The nanobody covered a patch on the damage-inducible protein CinA from Alphaproteobacteria, formed by the end of a helix and two neighbouring loops. All structures and binding effects described here were model predictions, not experimental findings.

Target sequence: MYPDDIMALATNVLKKARDGKHLIAVAESCTGGLVSGALTAIDGSSAVFDCGFTTYSYKAKSSLLGVPQGMLVEHGAVSEQVALLMAEGALSASNADIAVAITGIAGPGGGTDEKPVGLVCFAVARIGFKTKTKECLFENTGRDSIRMESVKQALSMLESSL

Starting nanobody, numbered sequentially rather than by an antibody scheme: EVQLQASGGGLVQPGGSLRLSCAASGITRPLYGMSWYRQAPGKQREVVATITVTLRTEYQDSVEGRFTISRDMAKNTVYLQMNSLKPEDTAVYFCNARLIRPGILEYWGQGTQVTVSS

The binder's CDR2 lay against the target's helical Glu88 and the Ile127–Gly128 loop, with help from Leu31 in CDR1 and Met73 in the framework. CDR3 reached the other target loop, at Ser94 and Asn95. Each candidate carried two changes to the binder and was compared with the parent sequence, the best design up to then.

The first candidate had lysine in place of Arg56, which formed a salt bridge with the target's Glu88, and leucine in place of Arg101, which hydrogen-bonded to the Ser94 backbone and packed against Ser94 and Asn95. Of the two designs, the parent was predicted to be by far the better binder. The variant had no reliable pose. Lysine kept the charge without arginine's forked hydrogen-bonding tip, and leucine had neither, so either change could have been responsible.

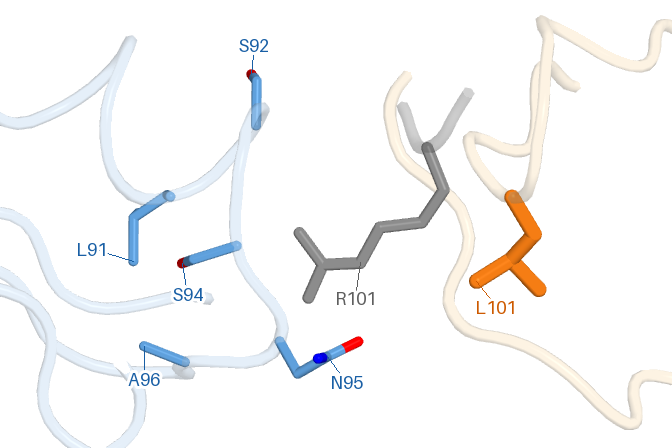
Leucine in place of Arg101, overlaid on the parent's pose near Ser94 and Asn95, with the old side chain gray, the new one orange and target residues blue. Throughout, dashed lines are the polar contacts of just the one model drawn; the text goes by what most predictions agree on, which may be fewer bonds.

Next came phenylalanine in place of Arg101, the contact with the target's Ser94 loop, and aspartate in place of Pro102, which had no steady partner. Much looser binding was predicted, and no dependable pose emerged. An aromatic ring could not donate arginine's hydrogen bond, though losing proline's rigidity may also have mattered.

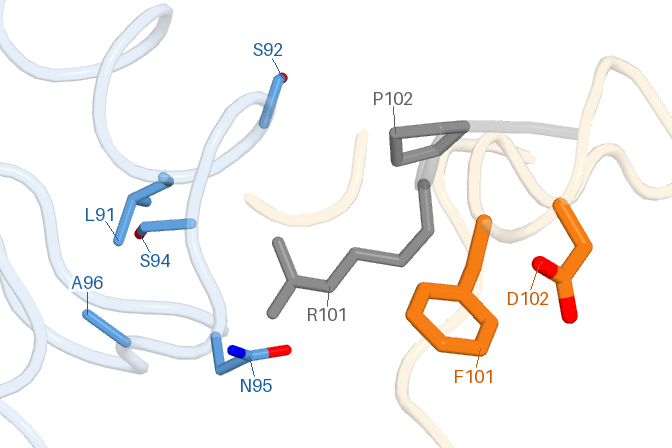
Phenylalanine in place of Arg101 and aspartate in place of Pro102, overlaid near the target's Ser94 and Asn95.

Tyrosine was tried in place of Arg29, which grazed the target's Asn95, with isoleucine in place of Val53, which packed on Ile127 and bonded backbone to backbone with Gly128. Predicted binding deteriorated, and the pose became uncertain. Extra bulk at position 53 might have disturbed that close backbone pairing, but the tyrosine could not be excluded.

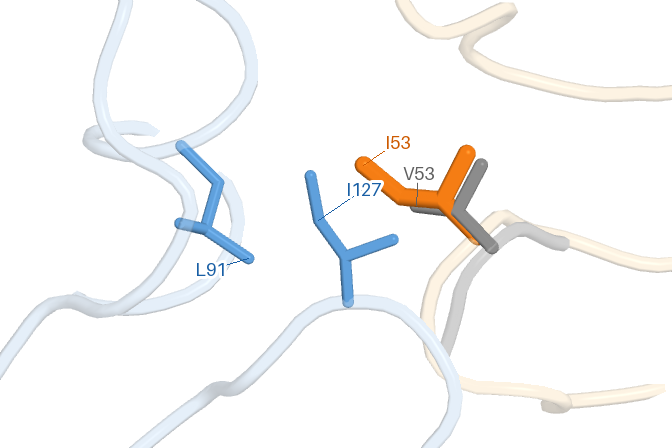
Isoleucine in place of Val53, beside the target's Leu91 and Ile127.

Another candidate had methionine in place of Leu55, which rested on the target's Gly128, and histidine in place of Arg101 at the Ser94 loop. It was predicted to associate less readily than the parent. Met55 only brushed Gly128, His101 packed on Ala93, and the binder's Tyr32 gained contact with Ser92. That gain apparently did not offset the weaker packing and lost hydrogen bond.

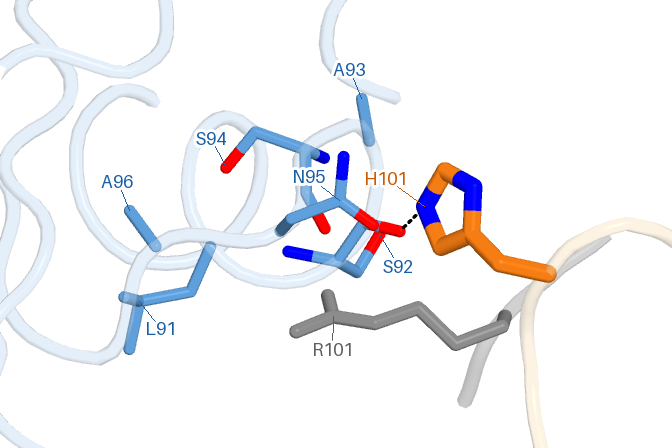
Histidine in place of Arg101, near the target's Ala93, Ser94 and Asn95.

Asparagine in place of Arg29 and glutamine in place of Ile100 altered residues that only skimmed the target's Asn95 and Ser92, respectively. The pair neither helped nor hurt predicted binding appreciably. Asn29 had no steady contact, while Gln100 hydrogen-bonded to Ser92, so a small loss and a small gain may have cancelled. The parent was kept.

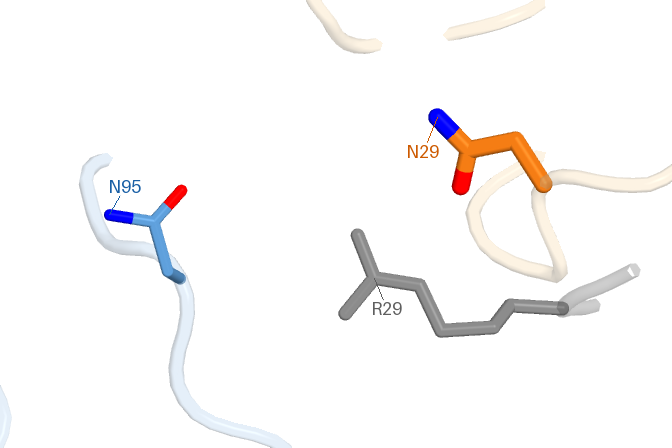
Asparagine in place of Arg29, near the target's Asn95.

Asparagine in place of Glu58 and glutamine in place of Leu99 changed two residues with no lasting target contact. Relative to the parent, this made a poorer predicted binder. Neither new residue engaged the target, although the binder's Pro30 now packed on Ile127, and its Tyr32 and Ile100 on Ser92. The contacts did not explain the decline.

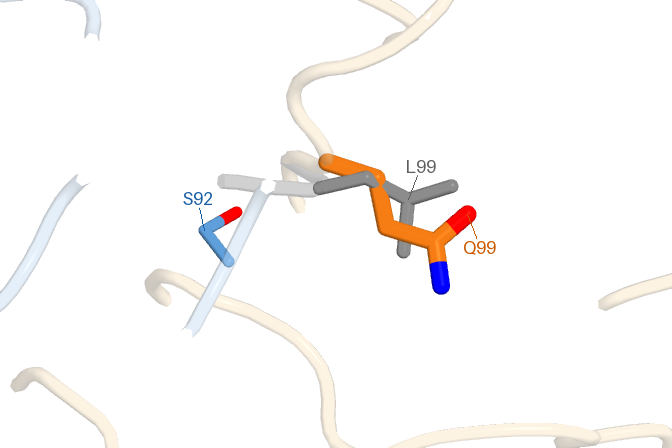
Glutamine in place of Leu99 near the target's Ser92, with the parent overlaid on the new pose.

Glutamine was then put in place of both Val53, the partner of the target's Ile127 and Gly128, and Ile100, which grazed Ser92. The parent was the far better binder in the prediction, and the variant could not be placed reliably. Since Gln100 had been tolerated earlier, suspicion fell on Gln53, probably too long and polar for the spot beside Ile127.

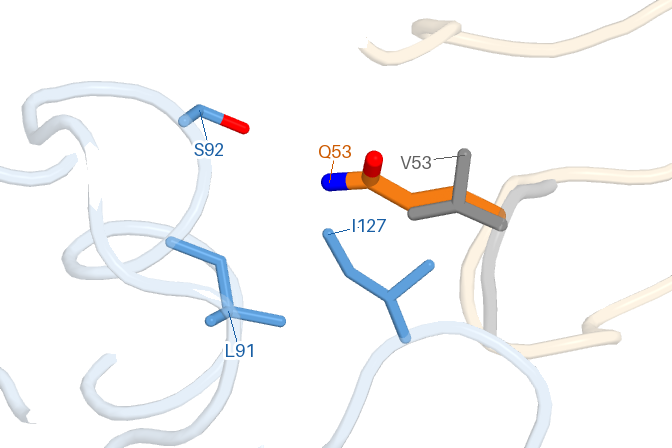
Glutamine in place of Val53, overlaid near the target's Leu91 and Ile127.

Glutamine in place of Thr54 and tyrosine in place of Arg56 altered both partners of the target's Glu88, one providing a hydrogen bond and packing, the other a salt bridge. The model gave much looser binding and no trustworthy pose. Tyrosine could not pair charges with the carboxylate, and glutamine may have overshot threonine's short reach.

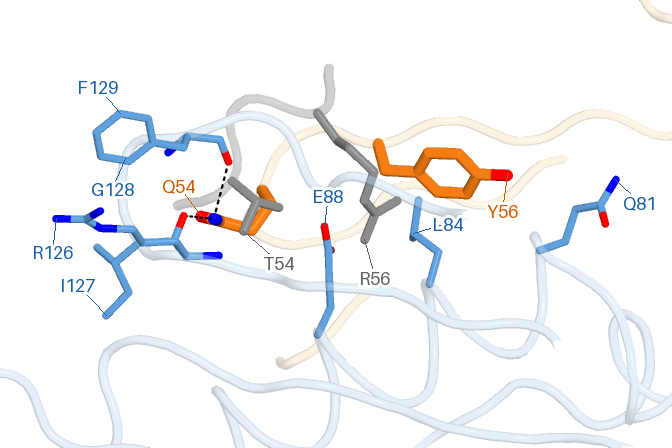
Glutamine in place of Thr54 and tyrosine in place of Arg56, around the target's Glu88.

Threonine in place of Arg101, which held the target's Ser94 backbone, was combined with leucine in place of the unengaged Pro102. Predicted binding deteriorated sharply, with no settled pose. Threonine was probably too short to reach the loop, and leucine's own effect could not be separated.

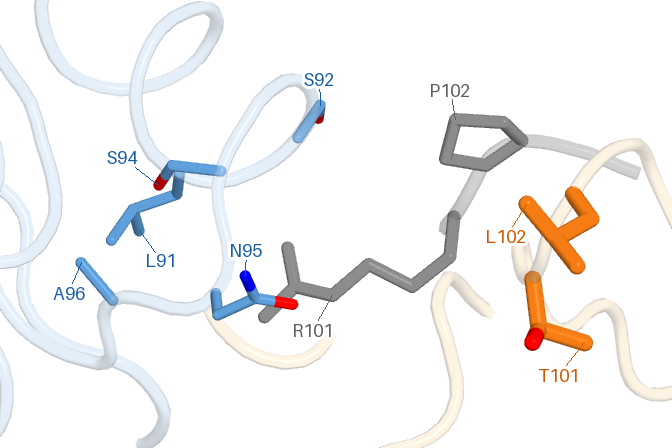
Threonine in place of Arg101 and leucine in place of Pro102, overlaid near the target's Ser94 and Asn95.

Isoleucine in place of Arg29, lightly touching the target's Asn95, accompanied tyrosine in place of Arg56, the charged partner of Glu88. This variant was expected to associate far less readily than the parent, and its pose was unresolved. Tyr56 had now featured in two large declines, which pointed to the missing salt bridge.

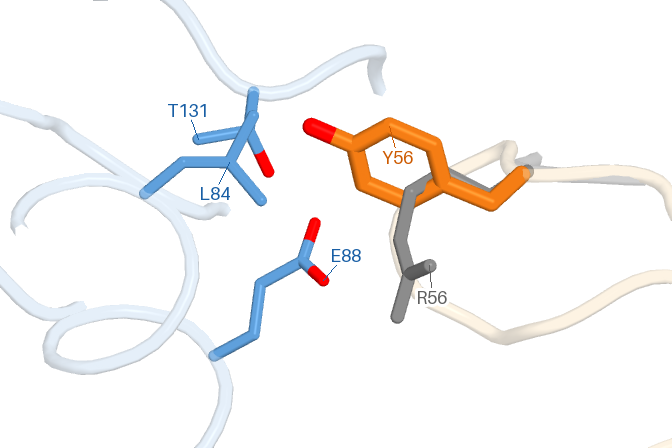
Tyrosine in place of Arg56, overlaid near the target's Leu84 and Glu88.

Serine in place of Thr54 and lysine in place of Arg101 were conservative changes at the contacts with the target's Glu88 and Ser94. Together they greatly hurt predicted binding and left no credible pose. Keeping a hydroxyl and a positive charge was not enough, suggesting that threonine's methyl group, arginine's tip or both mattered.

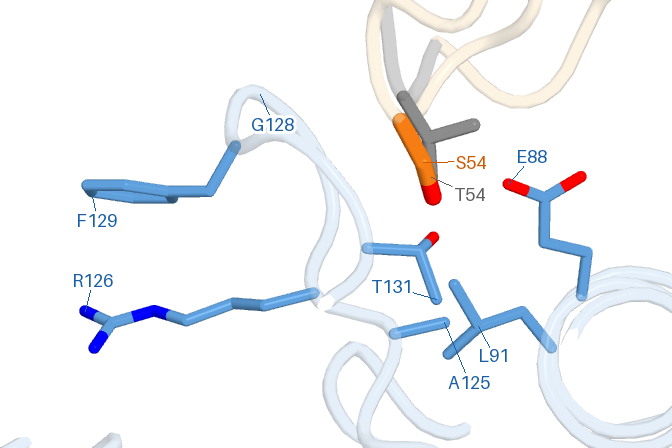
Serine in place of Thr54, near the target's Glu88 and Gly128.

Arginine in place of Ile100, which grazed the target's Ser92, was paired with leucine in place of Pro102, which had no stable contact. These changes made a far better predicted binder, and it became the parent sequence. Arg100 hydrogen-bonded to the Ser92 backbone, while Leu102 packed on Leu64 and Gly66. The binder's Arg29 took over the Ser94 backbone bond from Arg101, which now bonded to the Leu65 and Leu85 backbones. Its Pro30 gained packing on Ile127, and Tyr32 on Ser92. Backbone carbonyls at a helix end generally suit arginine, and leucine widened the footprint, so both changes plausibly contributed.

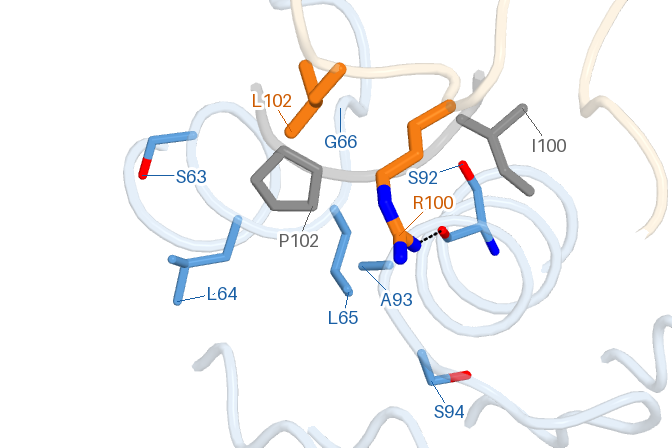
Arginine in place of Ile100 and leucine in place of Pro102 near the target's Ser92, Leu64 and Gly66, with the old binder overlaid.

On this parent, histidine was tried in place of Leu99, which had no steady partner, and leucine in place of Arg100, bonded to the target's Ser92 backbone. The parent remained the better predicted binder. His99 found no partner either, and Leu100 merely packed on Ser92. The binder's Arg101 lost its bonds to Leu65 and Leu85, while Arg29 shifted from Ser94 to the Asn95 and Ala96 backbones. Losing Arg100 may have loosened CDR3, though His99 could have shared the blame.

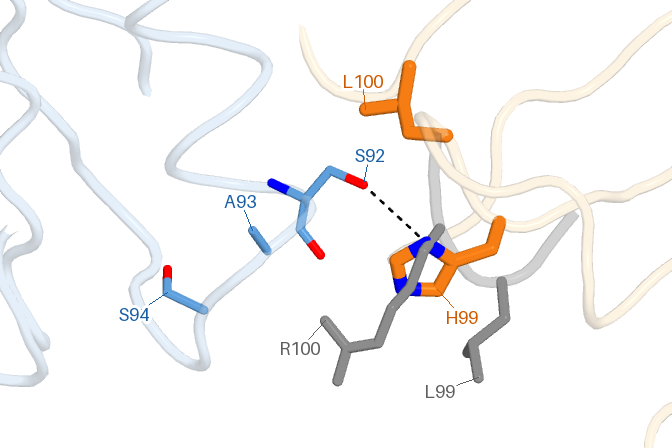
Histidine in place of Leu99 and leucine in place of Arg100, near the target's Ser92 and Ser94.

Alanine in place of Leu31 and proline in place of Ile104 changed residues that had no steady target contact in this parent. Tighter binding was predicted, and both changes were carried forward. Neither new residue engaged the target. However, the binder's Arg29 gained bonds to the Asn95 and Ala96 backbones and Met73 regained packing on Gly128, while Pro30 left Ile127. The benefit was presumably indirect, perhaps from less crowding in CDR1 or a stiffer CDR3.

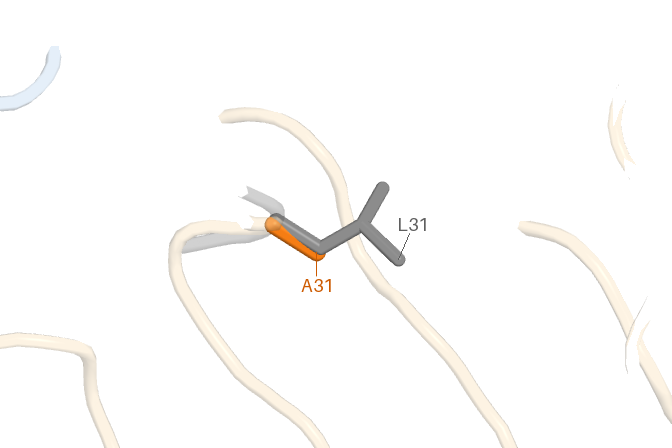
Alanine in place of Leu31, with no target residue close enough to be drawn.

Phenylalanine in place of Tyr32, which packed on the target's Ser92, came with asparagine in place of Arg100, by now bonded to the Ser92 and Ser94 backbones. Predicted binding deteriorated greatly. Phe32 kept its packing, but Asn100 only skimmed Ser92. The binder's Arg29 lost a bond to the Leu91 backbone, and Arg101 lost bonds to Leu85 and Ser92. The short, neutral asparagine was the likelier cause, although tyrosine's hydroxyl was not tested alone.

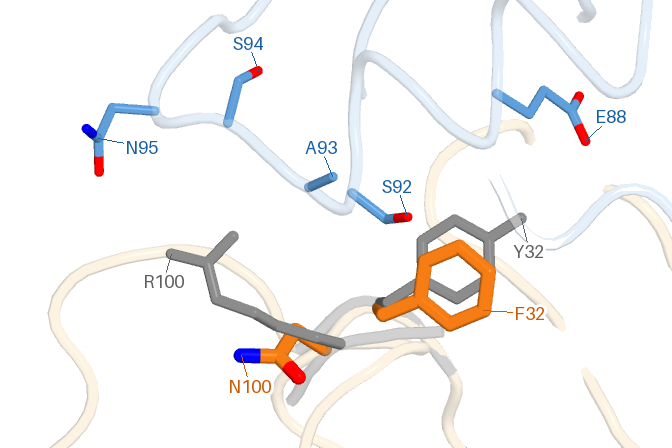
Phenylalanine in place of Tyr32 and asparagine in place of Arg100, near the target's Ser92 and Ser94.

The best design overall carried Ala31, Arg100, Leu102 and Pro104. It had a confidently modelled interface and was predicted to bind far better than the starting nanobody.

Final sequence: EVQLQASGGGLVQPGGSLRLSCAASGITRPAYGMSWYRQAPGKQREVVATITVTLRTEYQDSVEGRFTISRDMAKNTVYLQMNSLKPEDTAVYFCNARLRRLGPLEYWGQGTQVTVSS

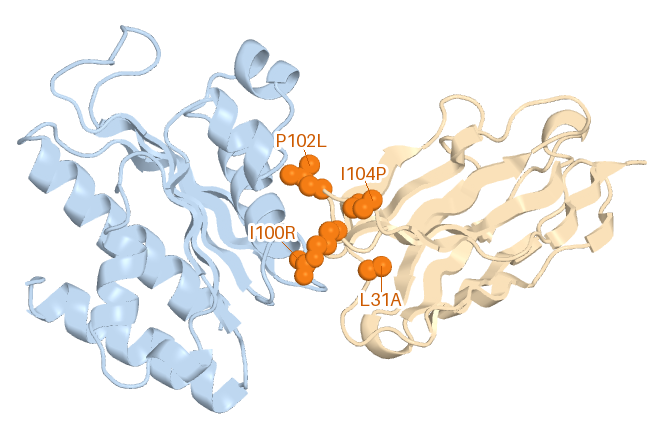
The final complex, with the target pale blue, the binder pale orange and the changed side chains as orange spheres.

For this target, the predictions favored long, positively charged hydrogen-bond donors directed at backbone around the helix end. The binder's Arg100 reached Ser92 and Ser94, Arg101 reached Leu65 and Leu85, and Arg29 reached Leu91, Asn95 and Ala96. The target's Glu88 was best served by threonine at binder position 54 and arginine at 56. Its Ile127–Gly128 loop suited compact, nonpolar Val53, flanked by Leu55 and Met73, while Tyr32 covered the target's Ser92 and Leu102 its Gly66.

The predictions argued against enlarging Val53 or replacing Thr54, Arg56, Leu99, Arg100 or Arg101. Even lysine for arginine appeared only in much poorer candidates. Because every change came paired with another, these preferences remained inferences about the individual positions.